Interviewer: The target is thioredoxin from Rikenellaceae: MNNFKQTISRTTPTLVDFYATWCGPCRTMHPILDRLAETLGSRVTILRYDIDDPQNAELVAEHSVRSVPTLVLYRAGRVAWRGSGVVSADHLADIIARIEKER

The starting nanobody, numbered sequentially along its chain, is: EVQLVESGGGLVQPGGSLRLSCVGSGRFLTADVAGWYRQAPGQEPEFLARIFLDGSTDYADSVKGRFTISRDLAKSTVYLQMDYLKPEDTAVYYCNAFSLRTNEIAWGQGTQVTVSS

This is the structural model for those sequences.
Amino acid sequence: MNNFKQTISRTTPTLVDFYATWCGPCRTMHPILDRLAETLGSRVTILRYDIDDPQNAELVAEHSVRSVPTLVLYRAGRVAWRGSGVVSADHLADIIARIEKER
Amino acid sequence: EVQLVESGGGLVQPGGSLRLSCVGSGRFLTADVAGWYRQAPGQEPEFLARIFLDGSTDYADSVKGRFTISRDLAKSTVYLQMDYLKPEDTAVYYCNAFSLRTNEIAWGQGTQVTVSS
Repeated sequence: MNNFKQTISRTTPTLVDFYATWCGPCRTMHPILDRLAETLGSRVTILRYDIDDPQNAELVAEHSVRSVPTLVLYRAGRVAWRGSGVVSADHLADIIARIEKER
Repeated sequence: EVQLVESGGGLVQPGGSLRLSCVGSGRFLTADVAGWYRQAPGQEPEFLARIFLDGSTDYADSVKGRFTISRDLAKSTVYLQMDYLKPEDTAVYYCNAFSLRTNEIAWGQGTQVTVSS
């Protein structure tokens, strides 16, 4: 939990993916997130949490995860965007670019 | 609002059996994925069994061979047959369901299973 809080507190955006292995849309999202990571490099940190892993139970509850996949974009310790379902790499990149410009 | 209702819990002796039911409503009348979990006091939730719309299933190693998940699509009901129950199986049992239409997960409120002499 401290590692998570340190990561989301950075000025570099952190994209958090809450997923389940039995969730078809989640499996579709994984290669999209891989492409986003390749495209943006160090401009984004991507964290992935399996909602069925008991070690993630507190984190899942704190985020009120009621759908999968759930994507949460953090910057400087604050939620900048939240969505669920499949989102394109281009759409995510646009959101991240907008957030990078906010001050 | 309640979208999944569990029933069938109760007190049973070691070695006994129970069948739990989970009835879905609304977008969960035909859940694309449904599963059973349990939580004992002071412990983290534990996955038990899962059934997909195509009838395929997954089980946790801890219950494989003793528990069986099944469903009746016409009744919008998912079952967990629990055989050879042990005191270690004492917990609140929850069902969940997933809808591809909305990507939503719903959870039931739980049903208590107590295995003791």

Designer: Every structure and binding effect here is computed rather than measured.

Interviewer: Is the nanobody mutant Phe52Leu/Glu104Tyr an improvement or a regression?

Designer: A large predicted regression. In the starting design, CDR2's Phe52 rests against the target's Trp22, while CDR3's Glu104 only grazes its Arg66 and Ser67. The mutant has no reliable docking position. Losing an aromatic partner for Trp22 may matter, but the two mutations can't be separated here.

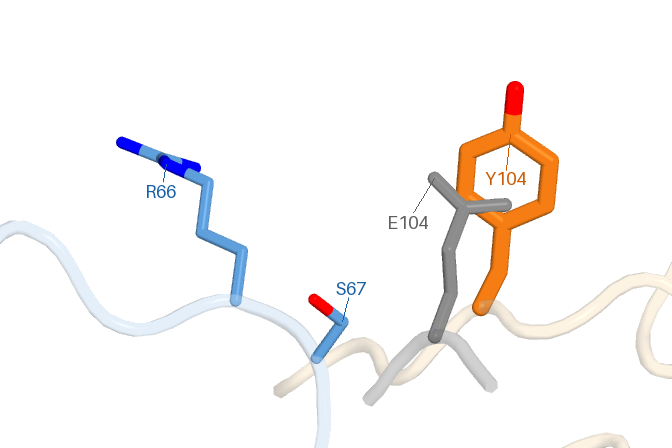
Glu104Tyr is overlaid on the starting pose near Arg66 and Ser67, with the old side chain gray, the new one orange and target residues blue. The close-ups each come from a single predicted structure, whose polar contacts are dashed; some don't hold up in repeat predictions, and the text doesn't count them.

Interviewer: Is Leu100Gln an upgrade over the starting design?

Designer: Yes, a predicted upgrade, and it becomes the current lead. This CDR3 position lies against Pro25, in a target helix, with either side chain. Glutamine's polar tip may suit the spot, though the unchanged contact doesn't explain the gain.

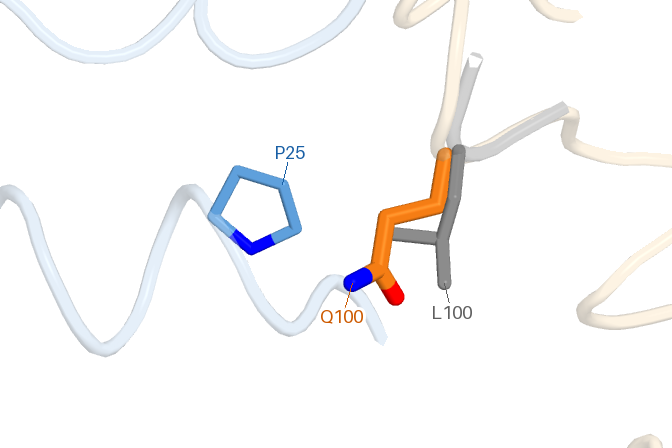
Leu100Gln is shown beside the target's Pro25.

Interviewer: Is Arg50Lys/Asn103Arg predicted to strengthen or weaken binding?

Designer: To weaken it greatly. In the current lead, CDR2's Arg50 leans on the target's Trp22 and forms a salt bridge with its Asp52, while CDR3's Asn103 hydrogen-bonds to its Val68, backbone to backbone. The mutant's placement is uncertain. Lysine keeps the charge but lacks arginine's flat guanidinium group, which could matter, as could the longer, charged side chain at 103.

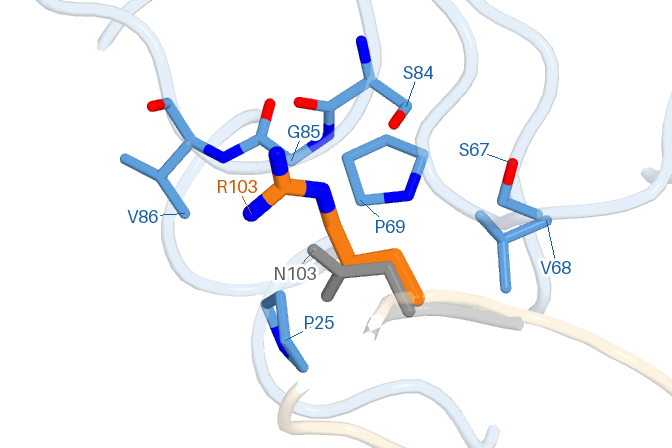
Asn103Arg is overlaid on the lead's pose near the target's Pro25, Val68 and Gly85.

Interviewer: Does Arg50Tyr/Phe98Leu cost us anything?

Designer: Yes, much of the predicted binding, and no convincing complex emerges. Tyrosine cannot reproduce Arg50's salt bridge with the target's Asp52. Leucine also removes the ring of CDR3's Phe98, which sits against the target's Trp22 and Val68. Either loss could be responsible.

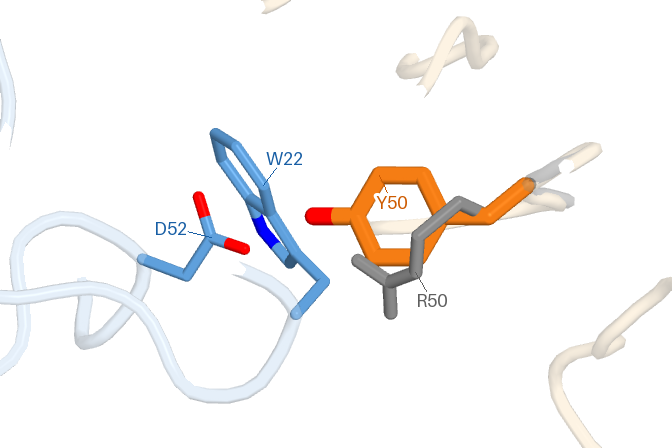
Arg50Tyr is overlaid on the lead's pose beside the target's Trp22 and Asp52.

Interviewer: How would Glu104Arg/Ile105Phe change the interaction?

Designer: It is predicted to weaken it severely, leaving no dependable pose. The current lead's Ile105, in CDR3, nestles against the target's Trp22, Ser67 and Val68, and its backbone bonds to that of Arg66. A ring might fit awkwardly there, or arginine at 104 might repel Arg66.

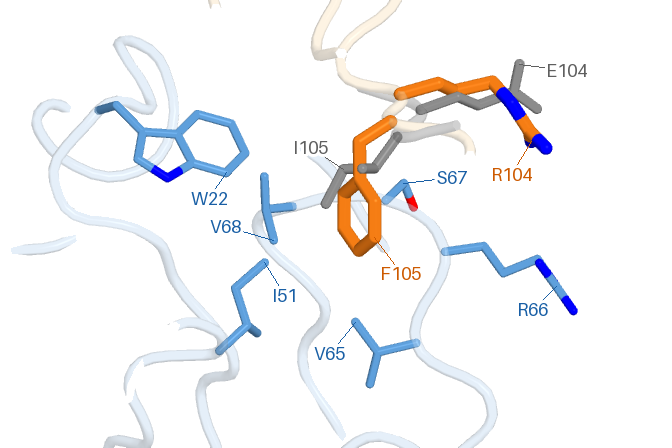
Glu104Arg and Ile105Phe are shown with target residues including Trp22, Arg66, Ser67 and Val68.

Interviewer: Is binding impaired by Glu104Ser?

Designer: Yes, heavily, in the prediction. Glu104 only brushes the target's Arg66 and Ser67, yet with serine the nanobody has no well-defined placement. Such faint contacts don't explain so large a loss.

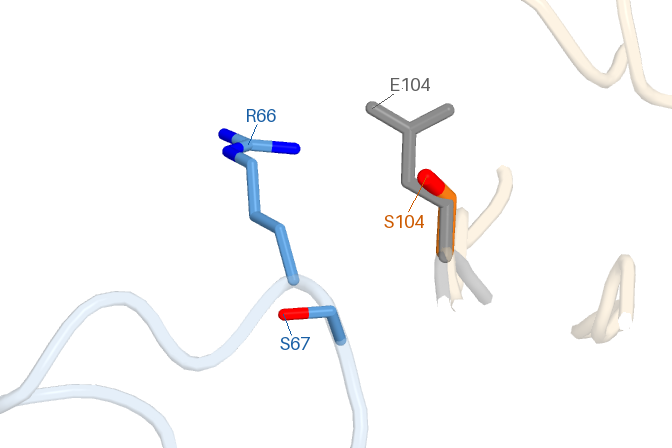
Glu104Ser is shown near the target's Arg66 and Ser67.

Interviewer: Does Asn103Ser improve on the current lead or fall behind it?

Designer: Neither; it is predicted to perform on par, so the lead stays. Serine keeps the backbone hydrogen bond to the target's Val68, which presumably doesn't need asparagine's side chain. Elsewhere, the framework's Glu44 shifts from the target's Pro54 to Ala57, and the binder's Ile105 picks up packing against Arg66.

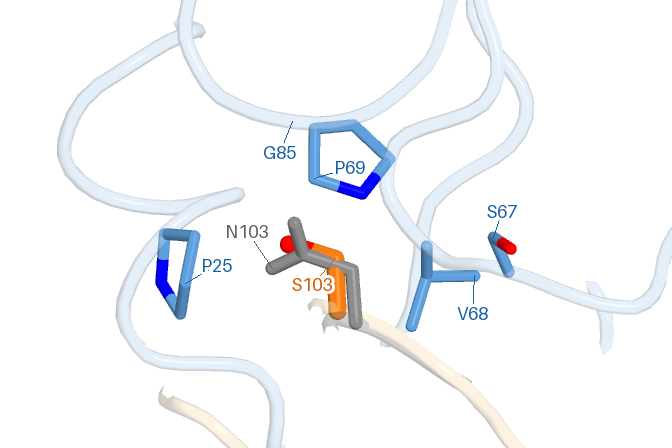
Asn103Ser is shown near the target's Pro25, Ser67, Val68 and Gly85.

Interviewer: Is Phe52Leu/Ile105Phe an upgrade?

Designer: No, a steep predicted downgrade, with no trustworthy pose. Phe52 and Ile105 both touch the target's Trp22 in the current lead. Removing one ring and adding another may disturb the fit around that tryptophan, though I can't apportion the blame.

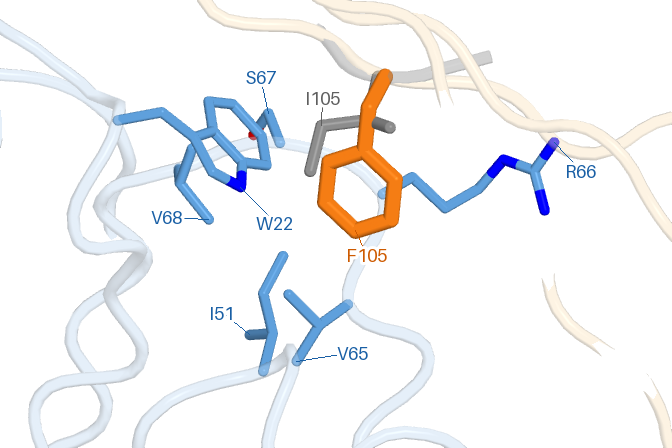
Ile105Phe is shown with the target's Trp22, Ile51 and the stretch from Val65 to Val68.

Interviewer: Should Ile105Met strengthen or weaken binding?

Designer: It is predicted to weaken it sharply. Isoleucine's packing against the target's Trp22, Ser67 and Val68 gives way to an uncertain placement. Methionine is also hydrophobic, so shape probably matters. Isoleucine is compact and beta-branched, which may suit both this niche and the backbone pairing with Arg66.

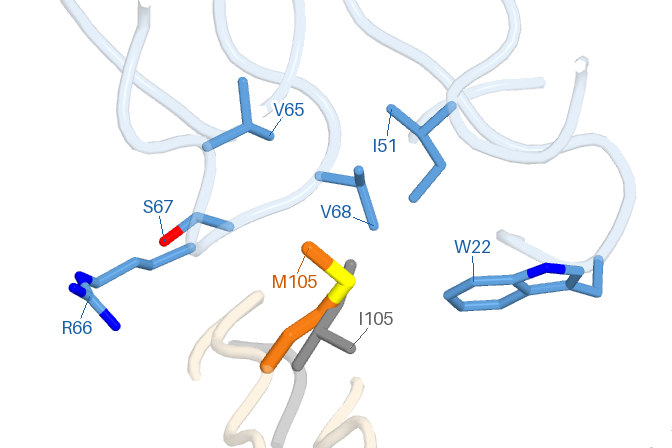
Ile105Met is shown with target residues including Trp22, Ile51, Arg66 and Val68.

Interviewer: Is there a binding cost to Val33Pro/Glu104Tyr?

Designer: No, it gains predicted binding and becomes the current lead. Proline at CDR1 position 33 keeps valine's contact with the target's Trp22, and Tyr104 lies against Arg66, which glutamate hardly reached. The binder's Ile105 also packs against Arg66, Glu44 moves from Pro54 to Ala57, and Gln100 leaves Pro25.

Proline may stiffen its loop, and an aromatic ring is a good partner for arginine, but neither mutation is isolated. Glu104Tyr also featured in the much poorer mutant with Phe52Leu, so its context evidently matters.

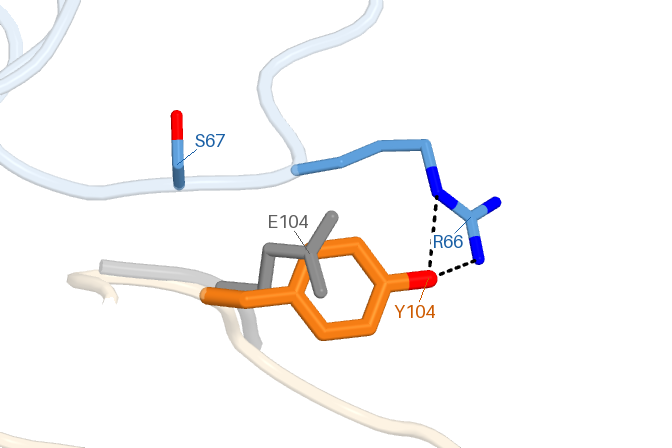
Glu104Tyr is shown beside the target's Arg66 and Ser67.

Interviewer: What would Gln100Tyr do to the interaction?

Designer: It would weaken it, by prediction. In the current lead, Gln100 hydrogen-bonds to the target's backbone at Trp22 and Gly24. Tyrosine gives that up to rest on Pro25, and the binder's Ile105 loses its packing against Arg66. Glutamine outperforms both leucine and tyrosine, suggesting that a flexible amide serves better here than nonpolar bulk.

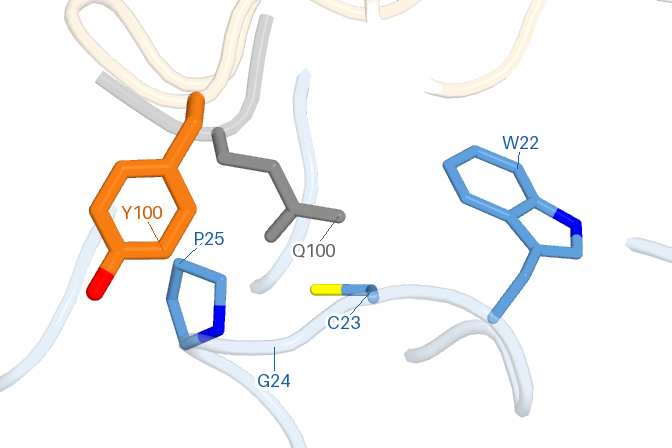
Gln100Tyr is shown beside the target's Trp22, Cys23, Gly24 and Pro25.

Interviewer: Does Phe98Tyr/Asn103Tyr impair binding?

Designer: Not at all; predicted binding is enhanced, and this becomes the current lead. Tyr98 keeps phenylalanine's contacts with the target's Trp22 and Val68, trades Cys23 for Pro25, and adds a hydrogen bond to Val68's backbone, presumably through its hydroxyl. Tyr103 retains asparagine's Pro25 contact and backbone bond to Val68 while also reaching Gly85, where the absence of a side chain may leave room for a ring. Ile105 loses its packing against Arg66, but the pair of mutations comes out ahead, and either could be the reason.

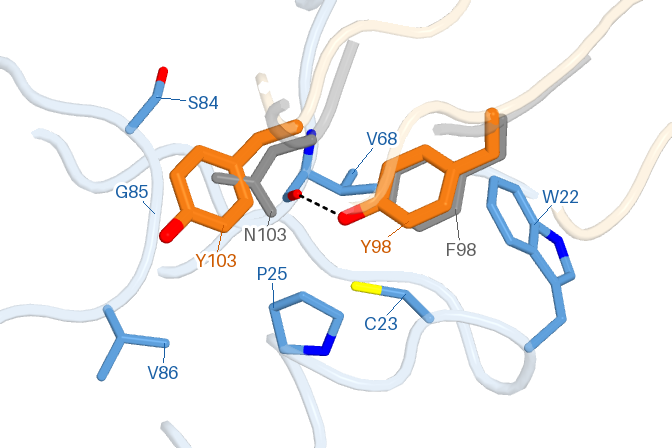
Phe98Tyr and Asn103Tyr are shown with target residues including Trp22, Pro25, Val68 and Gly85.

Interviewer: On this lead, is Phe52Leu/Ile105Phe an improvement or a regression?

Designer: A predicted regression, though this time a pose holds. Leu52 loses Phe52's contact with the target's Trp22. Phe105 keeps isoleucine's contacts and adds packing against Ile51 and Arg66. However, the framework's Tyr37 loses its hydrogen bond and packing with the target's Asp52, and Tyr98 leaves Pro25. The new contacts apparently don't repay those losses.

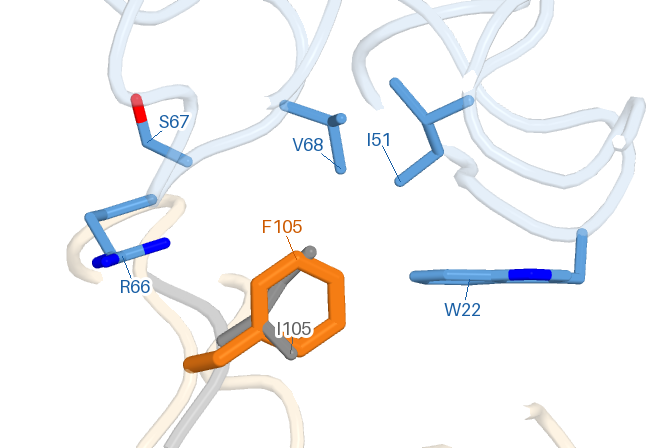
Ile105Phe is shown among the target's Trp22, Ile51, Arg66, Ser67 and Val68.

Interviewer: Would Pro33Lys be an upgrade?

Designer: No, a major predicted downgrade. Pro33 sits against the target's Trp22, and with lysine no credible docking remains. Valine and proline both fit here, so the spot probably wants something small and nonpolar rather than long and charged.

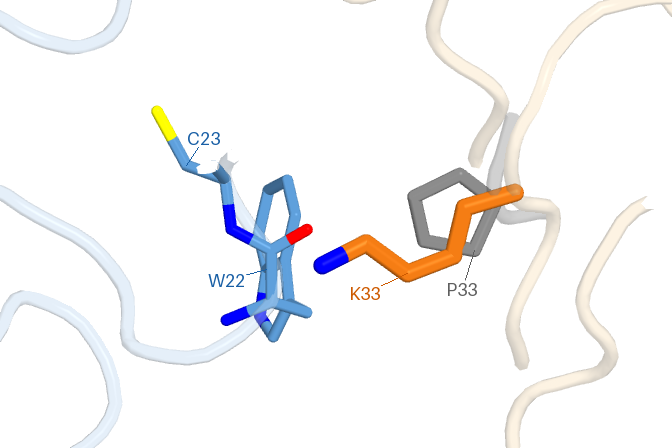
Pro33Lys is overlaid on the lead's pose near the target's Trp22 and Cys23.

Interviewer: Is Leu53Pro/Ile105Phe expected to strengthen or weaken binding?

Designer: To weaken it. CDR2 position 53 makes no lasting target contact with either residue. Phe105 adds contacts with the target's Ile51 and Ser67, and the binder's Phe47 now meets Asp52, but Tyr37 stops packing against Asp52 and Tyr98 again leaves Pro25. The recurring losses hint that the larger ring shifts the nanobody, although proline could also be altering CDR2.

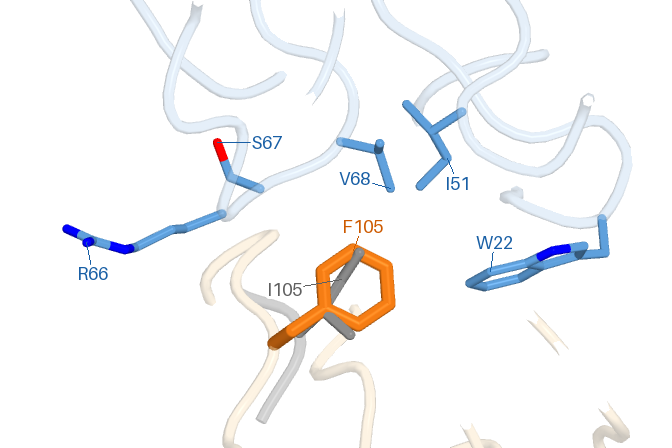
Ile105Phe is shown with the target's Trp22, Ile51, Arg66, Ser67 and Val68.

Interviewer: Do we give up anything with Ala31Val/Phe52Leu?

Designer: Yes, predicted binding drops, so the current lead stays. CDR1 position 31 has no consistent target contact before or after, while Leu52 again fails to keep phenylalanine's hold on the target's Trp22. That is the likelier cause, though Phe52Leu never appears alone.

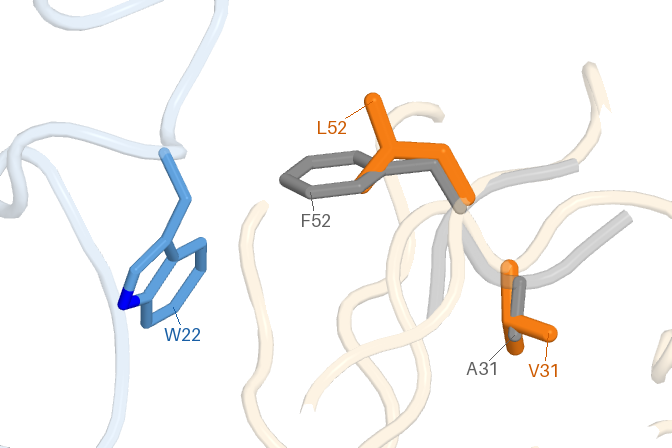
Ala31Val and Phe52Leu are shown with the target's Trp22.

Interviewer: Which design comes out best overall?

Designer: The one carrying Val33Pro/Phe98Tyr/Leu100Gln/Asn103Tyr/Glu104Tyr. It is predicted to bind far better than the starting design, with a confidently modelled interface. Its sequence is: EVQLVESGGGLVQPGGSLRLSCVGSGRFLTADPAGWYRQAPGQEPEFLARIFLDGSTDYADSVKGRFTISRDLAKSTVYLQMDYLKPEDTAVYYCNAYSQRTYYIAWGQGTQVTVSS

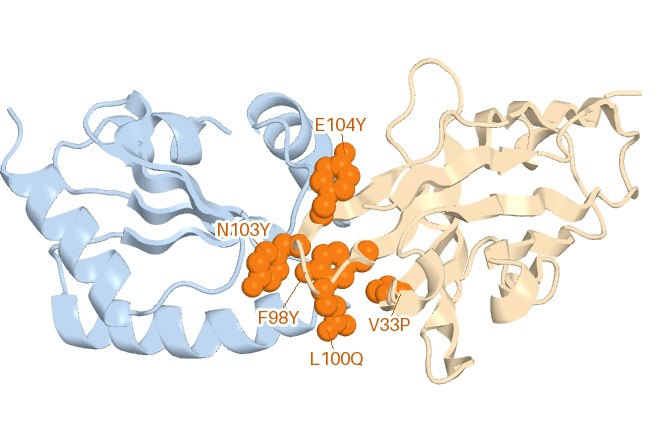
The whole final complex shows the target in pale blue and the binder in pale orange, with side chains that differ from the start as orange spheres.

Interviewer: What does this target want from a binder?

Designer: The predictions favor surrounding the target's Trp22 with a compact nonpolar residue at binder position 33, arginine at 50, aromatic rings at 52 and 98, and isoleucine at 105. The target's Asp52 pairs with the binder's Arg50 and Tyr37.

They also favor backbone bonds from binder positions 103 and 105 to the target's Arg66 to Val68 loop. Tyrosines at 98, 103 and 104 belong to the best combination, offering a hydrogen bond to Val68 and packing against Pro25, Gly85 and Arg66. Glutamine is preferred at 100, although it has no steady contact in the final model.

The single mutations to avoid put lysine at 33, tyrosine at 100, serine at 104 or methionine at 105. Replacing Arg50, or putting leucine at 52 or phenylalanine at 105, also lowers predicted binding every time, though always alongside another mutation.